Designing a minibinder against an archaeal metallophosphoesterase

A phenylalanine on a β-strand marks this site on the target, a metallophosphoesterase from Archaea. With another phenylalanine and nearby leucines, it forms a hydrophobic patch bordered by charged side chains.

Target sequence: MAFEIFKGIFAIDLALYFDKTLVISDVHMGYEEAVNKQGVLVPRMQYRDTIARLEKLFRMLETEKLEVEKIIINGDLKHEFGTISETEWRNTLGVLDFLLEKCGNIILVRGNHDTILGPIANKRDIAVKDYELVNDILVCHGDKIPKKEALAKAKTIMIGHEHPAVSLREGSRAEKFKCFLKGKWNGKGIIVMPSFNMAVEGSDVLKEELLSPFLSDISGFEVLVAGGNGETLDFGTVKKLQAL

Starting binder, a helical protein of 65 residues: DLREAYEAAKRILEEEGVDALIPALESYFRSNGPSYSTRTILVYALAHYVDDEDAQRLRASLRRQ

The two are predicted to dock like this:
Amino acid sequence: MAFEIFKGIFAIDLALYFDKTLVISDVHMGYEEAVNKQGVLVPRMQYRDTIARLEKLFRMLETEKLEVEKIIINGDLKHEFGTISETEWRNTLGVLDFLLEKCGNIILVRGNHDTILGPIANKRDIAVKDYELVNDILVCHGDKIPKKEALAKAKTIMIGHEHPAVSLREGSRAEKFKCFLKGKWNGKGIIVMPSFNMAVEGSDVLKEELLSPFLSDISGFEVLVAGGNGETLDFGTVKKLQAL
Amino acid sequence: DLREAYEAAKRILEEEGVDALIPALESYFRSNGPSYSTRTILVYALAHYVDDEDAQRLRASLRRQ
């Protein structure tokens, strides 16, 4: 069930867990609304699927006897910046209320499009930060590199932003799977988290187009695929997968 | 289940090698046990333990079902 990425740091489903802290990334509530406004008719399933996936995650945590005393939502909780529909607003609060029922200590880490989280955070008395440092683990969105003072204490860095996935192809068939990336940055461990966006899988890491200033050459990064049943498997390095 | 299939297949690879693993995987896939996604995940998770030539042989098992 839980997969140990570094000592004391576990991948569980689409989340990271360490020291009674749970981290999820890039939920992007309102993704379907944004696509529908662009004229692409898609079913409204994201909220239901997000809650269902969170229910599964907490059942797995309970089975593993992993206590949660803090939840970090690592950037991009809401998909779009600006005007928000009543339904999108309600669904975003619904996700937060689900998590608050599980753990009263929630930290929102700002993403690159989360500049207006004030109303949401105020309604639920939730802290909004540019990063969260827990012991020697730094959680930041990854769209920019934090100040040197924050990095000085960190041995391991957790980022989102990239929405990593891997496209596995055989003949004309292709399937895309959400994944974590595991590697190093400036002598520190770094983990790139998959998005918790149930509407899409993410961006294919084998194409080597990167968004984060933390990432320049990921060829030596390990790809950890998150299976639909909650199992995490090591697929080897990006370079090895590219050679296939 | 995926974990059990993976651990059994990895044991075959370690103890008997890729030449023994390929027929075992093909037999397992023919039993209609695993979904196509499960087959793909299983093959790619095993491929990184072998050289590129043998990895291509493992990938070929996905086409022979």

The binder lays helix 3 across the target's F177, F235, L168 and L233. Helix 1 meets target E231 and L233, while helix 4 forms salt bridges with target E170 and K240. Every structure here is a computed model, and every outcome is a prediction drawn from such models, with nothing measured.

1. I41->A, in helix 3, outperforms the starting design in silico and becomes the baseline. The isoleucine touches target F177 and F235, whereas alanine reaches only F177. Binder T40 now settles against target E175 and F177 as binder S37 lets go of them, and binder L2 gains contact with target E231. The smaller side chain may let the helix seat more comfortably.

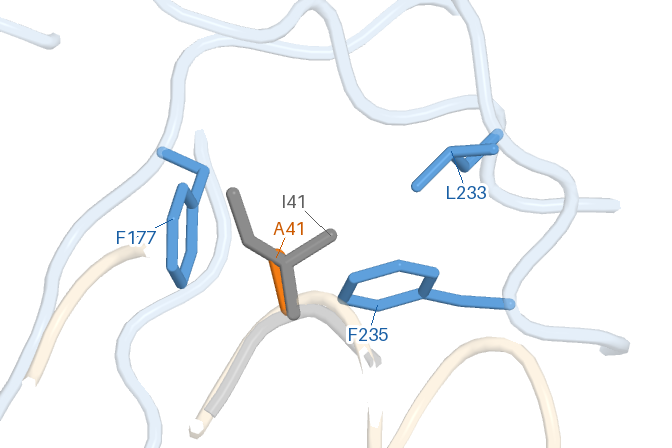
I41->A beside target F177, L233 and F235, with the old side chain gray, the new one orange and target residues blue. Only one of the repeated predictions is pictured each time, with dashes for its possible hydrogen bonds; some don't hold up in repeat predictions, and the text doesn't count them.

2. A41->F is predicted to diminish binding sharply, so alanine stays. The ring keeps target F177 and reaches V225, A226, G227 and F235, but binder T40 loses its packing and binder Y44 trades a hydrogen bond with target E170 for one with the R169 backbone. Despite its wider reach, the ring probably props the helix away from its preferred position.

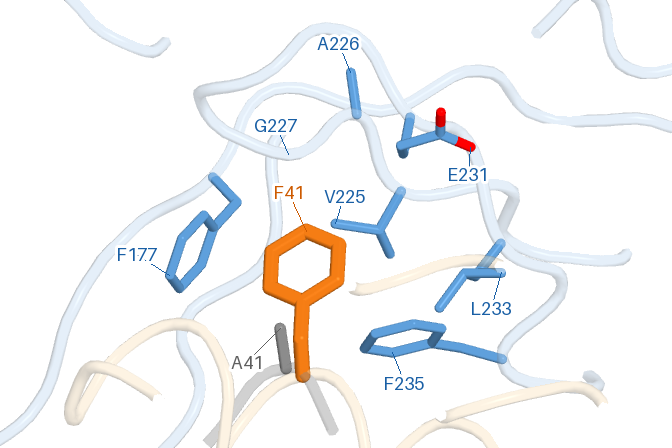
A41->F among target F177, V225, A226, G227 and F235.

3. With Y36->K, early in helix 3, the design underperforms the baseline in silico. Tyrosine rests against target R173, and lysine replaces that contact with a positive charge close to the arginine's own. Binder R59 also loses its salt bridge to target E170. Repulsion and the loss of a flat packing surface are both plausible costs.

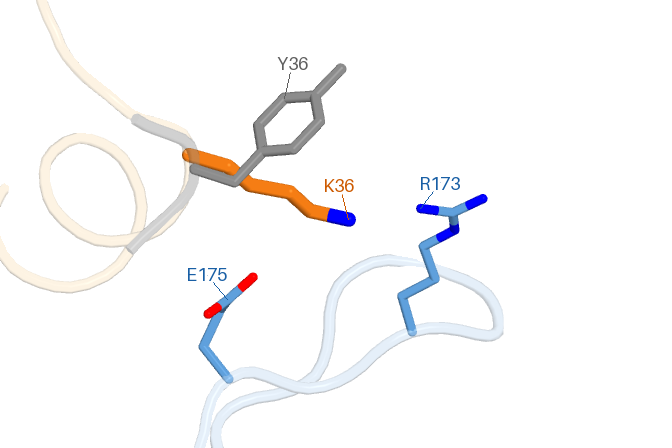
Y36->K near target R173 and E175.

4. A41->V also underperforms in silico. Valine adds target F235 to alanine's F177 contact and restores much of the isoleucine arrangement: binder S37 returns to target E175 and F177, and binder T40 stops packing there. Even a modest branched side chain seems too much here.

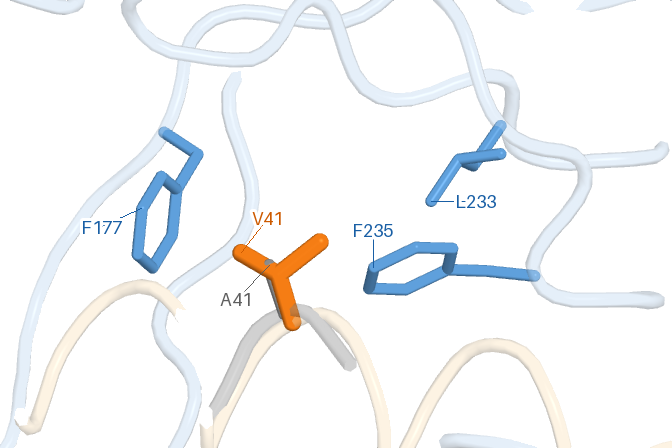
A41->V facing target F177, L233 and F235.

5. S37->R, in helix 3, is predicted to boost binding and joins A41 in the baseline. Serine only grazes target E175 and F177. Arginine lies along both, forms salt bridges with target E175 and E201, and hydrogen-bonds to the K176 backbone. It likely suits this border because its long stem can cover hydrophobic surface while its charged tip reaches the acids.

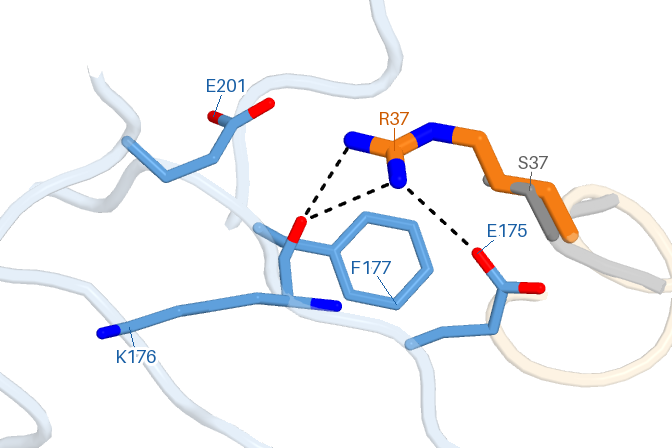
S37->R with target E175, K176, F177 and E201.

6. D1->S, at the binder's N-terminus, leaves predicted binding essentially unchanged and is not kept. The aspartate sits near the like charge of target E231, while serine makes no lasting contact. Any repulsion at this chain end apparently costs little.

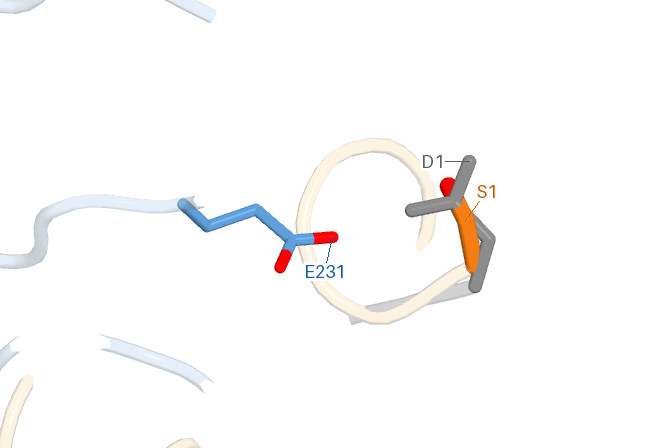
D1->S near target E231.

7. Together, P34->A in the loop before helix 3, Y36->F in helix 3 and L62->I in helix 4 outperform the baseline in silico, and all are carried forward. Position 34 has no stable target contact either way, and position 62 touches target E170 with either side chain. F36 keeps the tyrosine's contacts with target R173 and E175 and adds E170 and A174. Binder Y44 and R63 also close onto E170. The gain comes even though binder R37 loses its bridge to target E201, binder T40 leaves E175, and binder R39 approaches the like-charged R173. Better packing around E170 is a reasonable explanation, but no single change can take the credit.

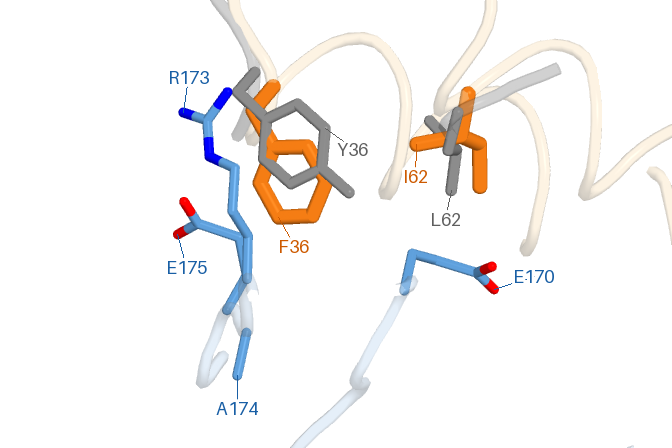
Y36->F and L62->I alongside target E170, R173, A174 and E175.

8. H48->P in helix 3, with D52->N and E53->P in helix 4, underperforms in silico by a wide margin. In the baseline, H48 hydrogen-bonds to the backbone of target D234 and lies against D234, F235 and G236. Binder D52 pairs with target K240, and E53 has no regular partner on the target. The altered binder cannot be placed reliably, so its contacts are unknown. Proline lacks the backbone NH that helices use for hydrogen bonding, so distortion is plausible, perhaps compounded by losing the charge at 52.

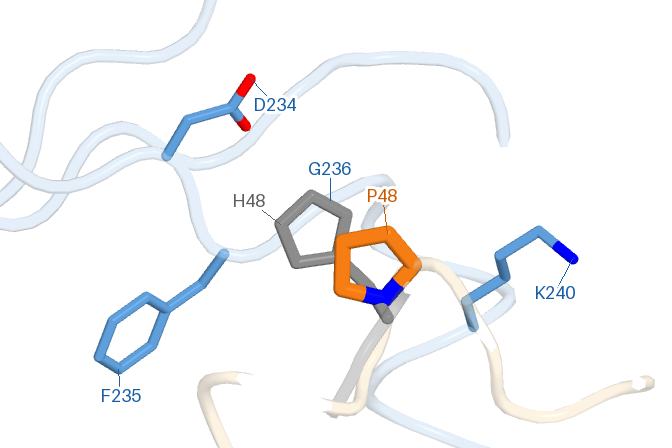
H48->P with target D234, F235, G236 and K240.

9. R63->K, late in helix 4, performs on a par with the baseline in silico, and arginine stays. Lysine still leans on target E170 but loses the salt bridge. That bridge seems dispensable, possibly because binder R59 pairs with the same glutamate.

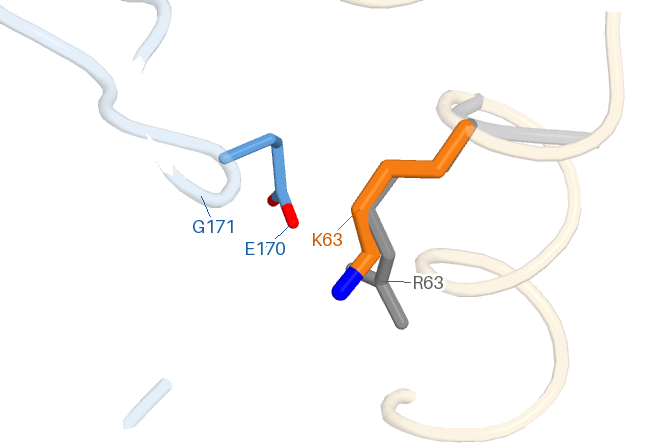
R63->K beside target E170 and G171.

10. Predicted binding holds steady with E26->D, in helix 2, and the change is dropped. Neither acid engages the target, so a shorter side chain of the same charge has little to alter.

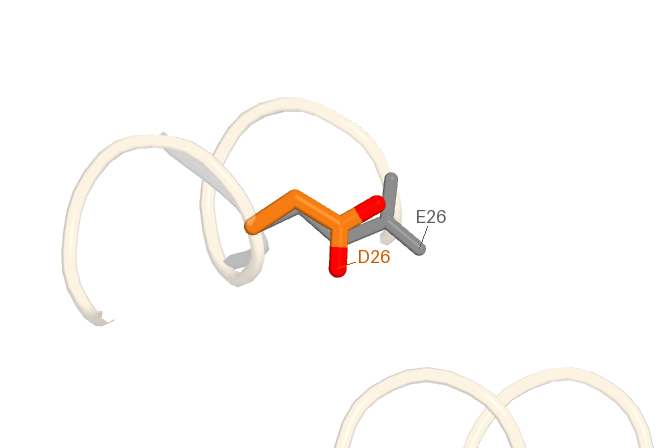
E26->D, with no target residue close enough to draw.

11. A45->L, in helix 3, is predicted to diminish binding greatly. Leucine touches the same target residues as alanine, L233 and F235, but the surrounding interface shifts. Binder L2, Y6 and T40 lose their packing against target E231, L233 and F177, respectively, and new contacts with target L244 and the R169 backbone do not compensate. As at position 41, extra bulk probably acts as a wedge.

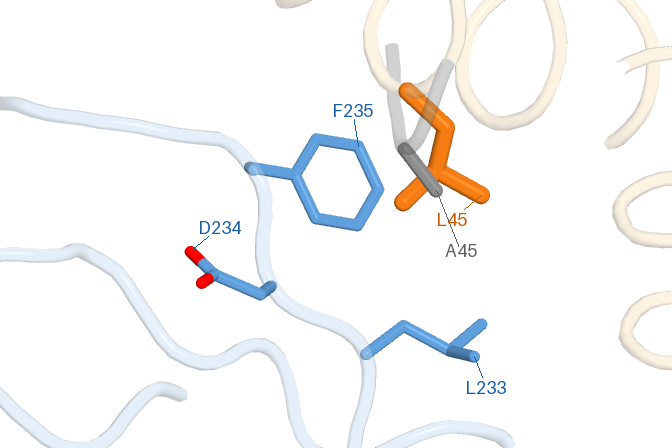
A45->L against target L233, D234 and F235.

12. I22->V, in helix 2, makes no appreciable difference in silico and is not adopted. Neither side chain has a persistent target contact, and the binder appears to tolerate the smaller one.

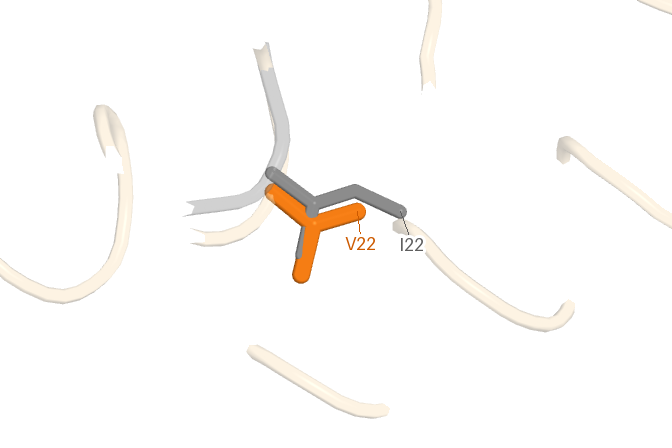
I22->V, with no target residue within drawing range.

13. Combining E16->Q in helix 1, P23->A in helix 2 and H48->P in helix 3 is predicted to diminish binding. Positions 16 and 23 remain off the interface. Proline at 48 keeps only target F235, giving up the backbone hydrogen bond to D234 and the packing against D234 and G236. That makes it the likeliest cause, although the other changes could matter through the fold.

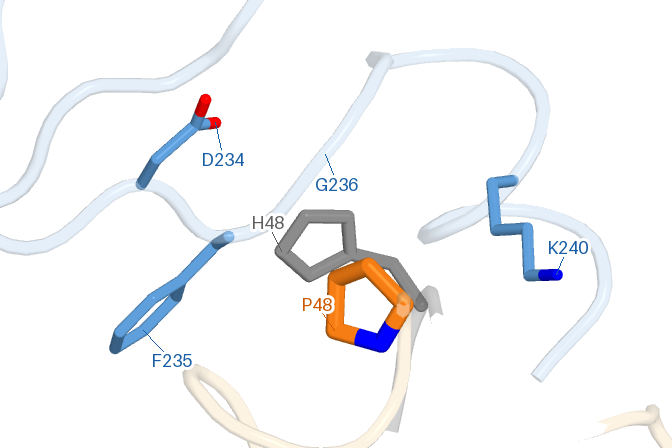
H48->P near target D234, F235, G236 and K240.

14. R3->W, in helix 1, roughly matches the baseline in silico, so arginine remains. Tryptophan retains the contact with target M1 and adds L233. Binder L2, Y6 and A45 already cover that leucine, which may be why further packing brings no clear benefit.

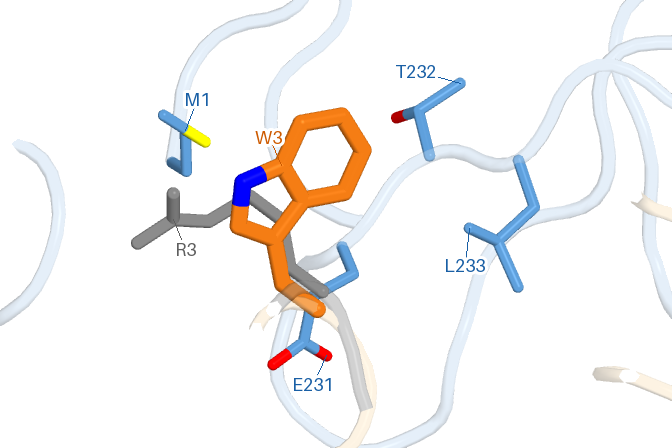
R3->W with target M1, E231, T232 and L233.

15. The design carrying R3->Q in helix 1, A34->V in the loop and H48->M in helix 3 underperforms the baseline in silico. Glutamine leaves target M1 and only brushes E231 and L233. Position 34 still has no stable contact, though nearby binder F36 loses target A174. Methionine preserves histidine's packing against target D234, F235 and G236 but cannot donate its hydrogen bond. Losing that bond may matter, as with proline, but position 48 is never changed alone.

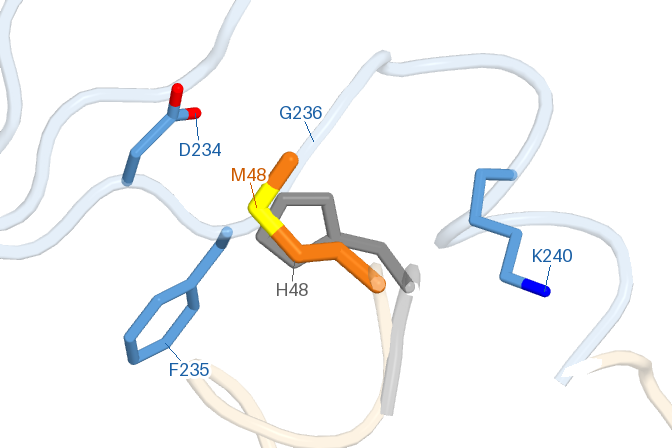
H48->M beside target D234, F235, G236 and K240.

The best design overall is design 7, which carries P34->A, Y36->F, S37->R, I41->A and L62->I. It far outperforms the start in silico, and its interface is modelled with confidence.

Final sequence: DLREAYEAAKRILEEEGVDALIPALESYFRSNGASFRTRTALVYALAHYVDDEDAQRLRASIRRQ

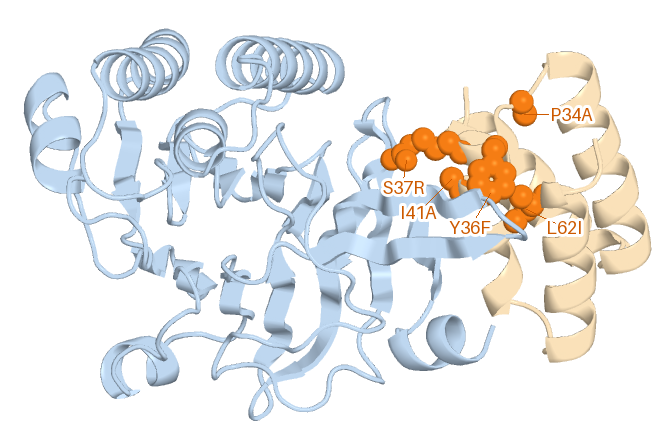
The final complex, with the target pale blue, the binder pale orange and side chains that differ from the start as orange spheres.

The predictions favor a binder whose helix 3 sits close against target F177, L233 and F235. That calls for small side chains at binder positions 41 and 45, where alanine beats every larger residue tried. At the edge of the patch, they favor arginine at 37, reaching target E175 and the K176 backbone, and an aromatic ring at 36 against target R173. Histidine at 48 is worth keeping for its bond to the target's D234 backbone, though that evidence comes from combined changes.

Binder T40 and Y44 complete the central packing, L2 and Y6 cover target L233, and D52 and R59 pair with target K240 and E170, respectively; none of these is tested on its own. The single changes at binder positions 1, 3, 22, 26 and 63 make little predicted difference. The models argue against bulk at 41 or 45, a positive charge at 36 and, less certainly, prolines in the helices that meet the target.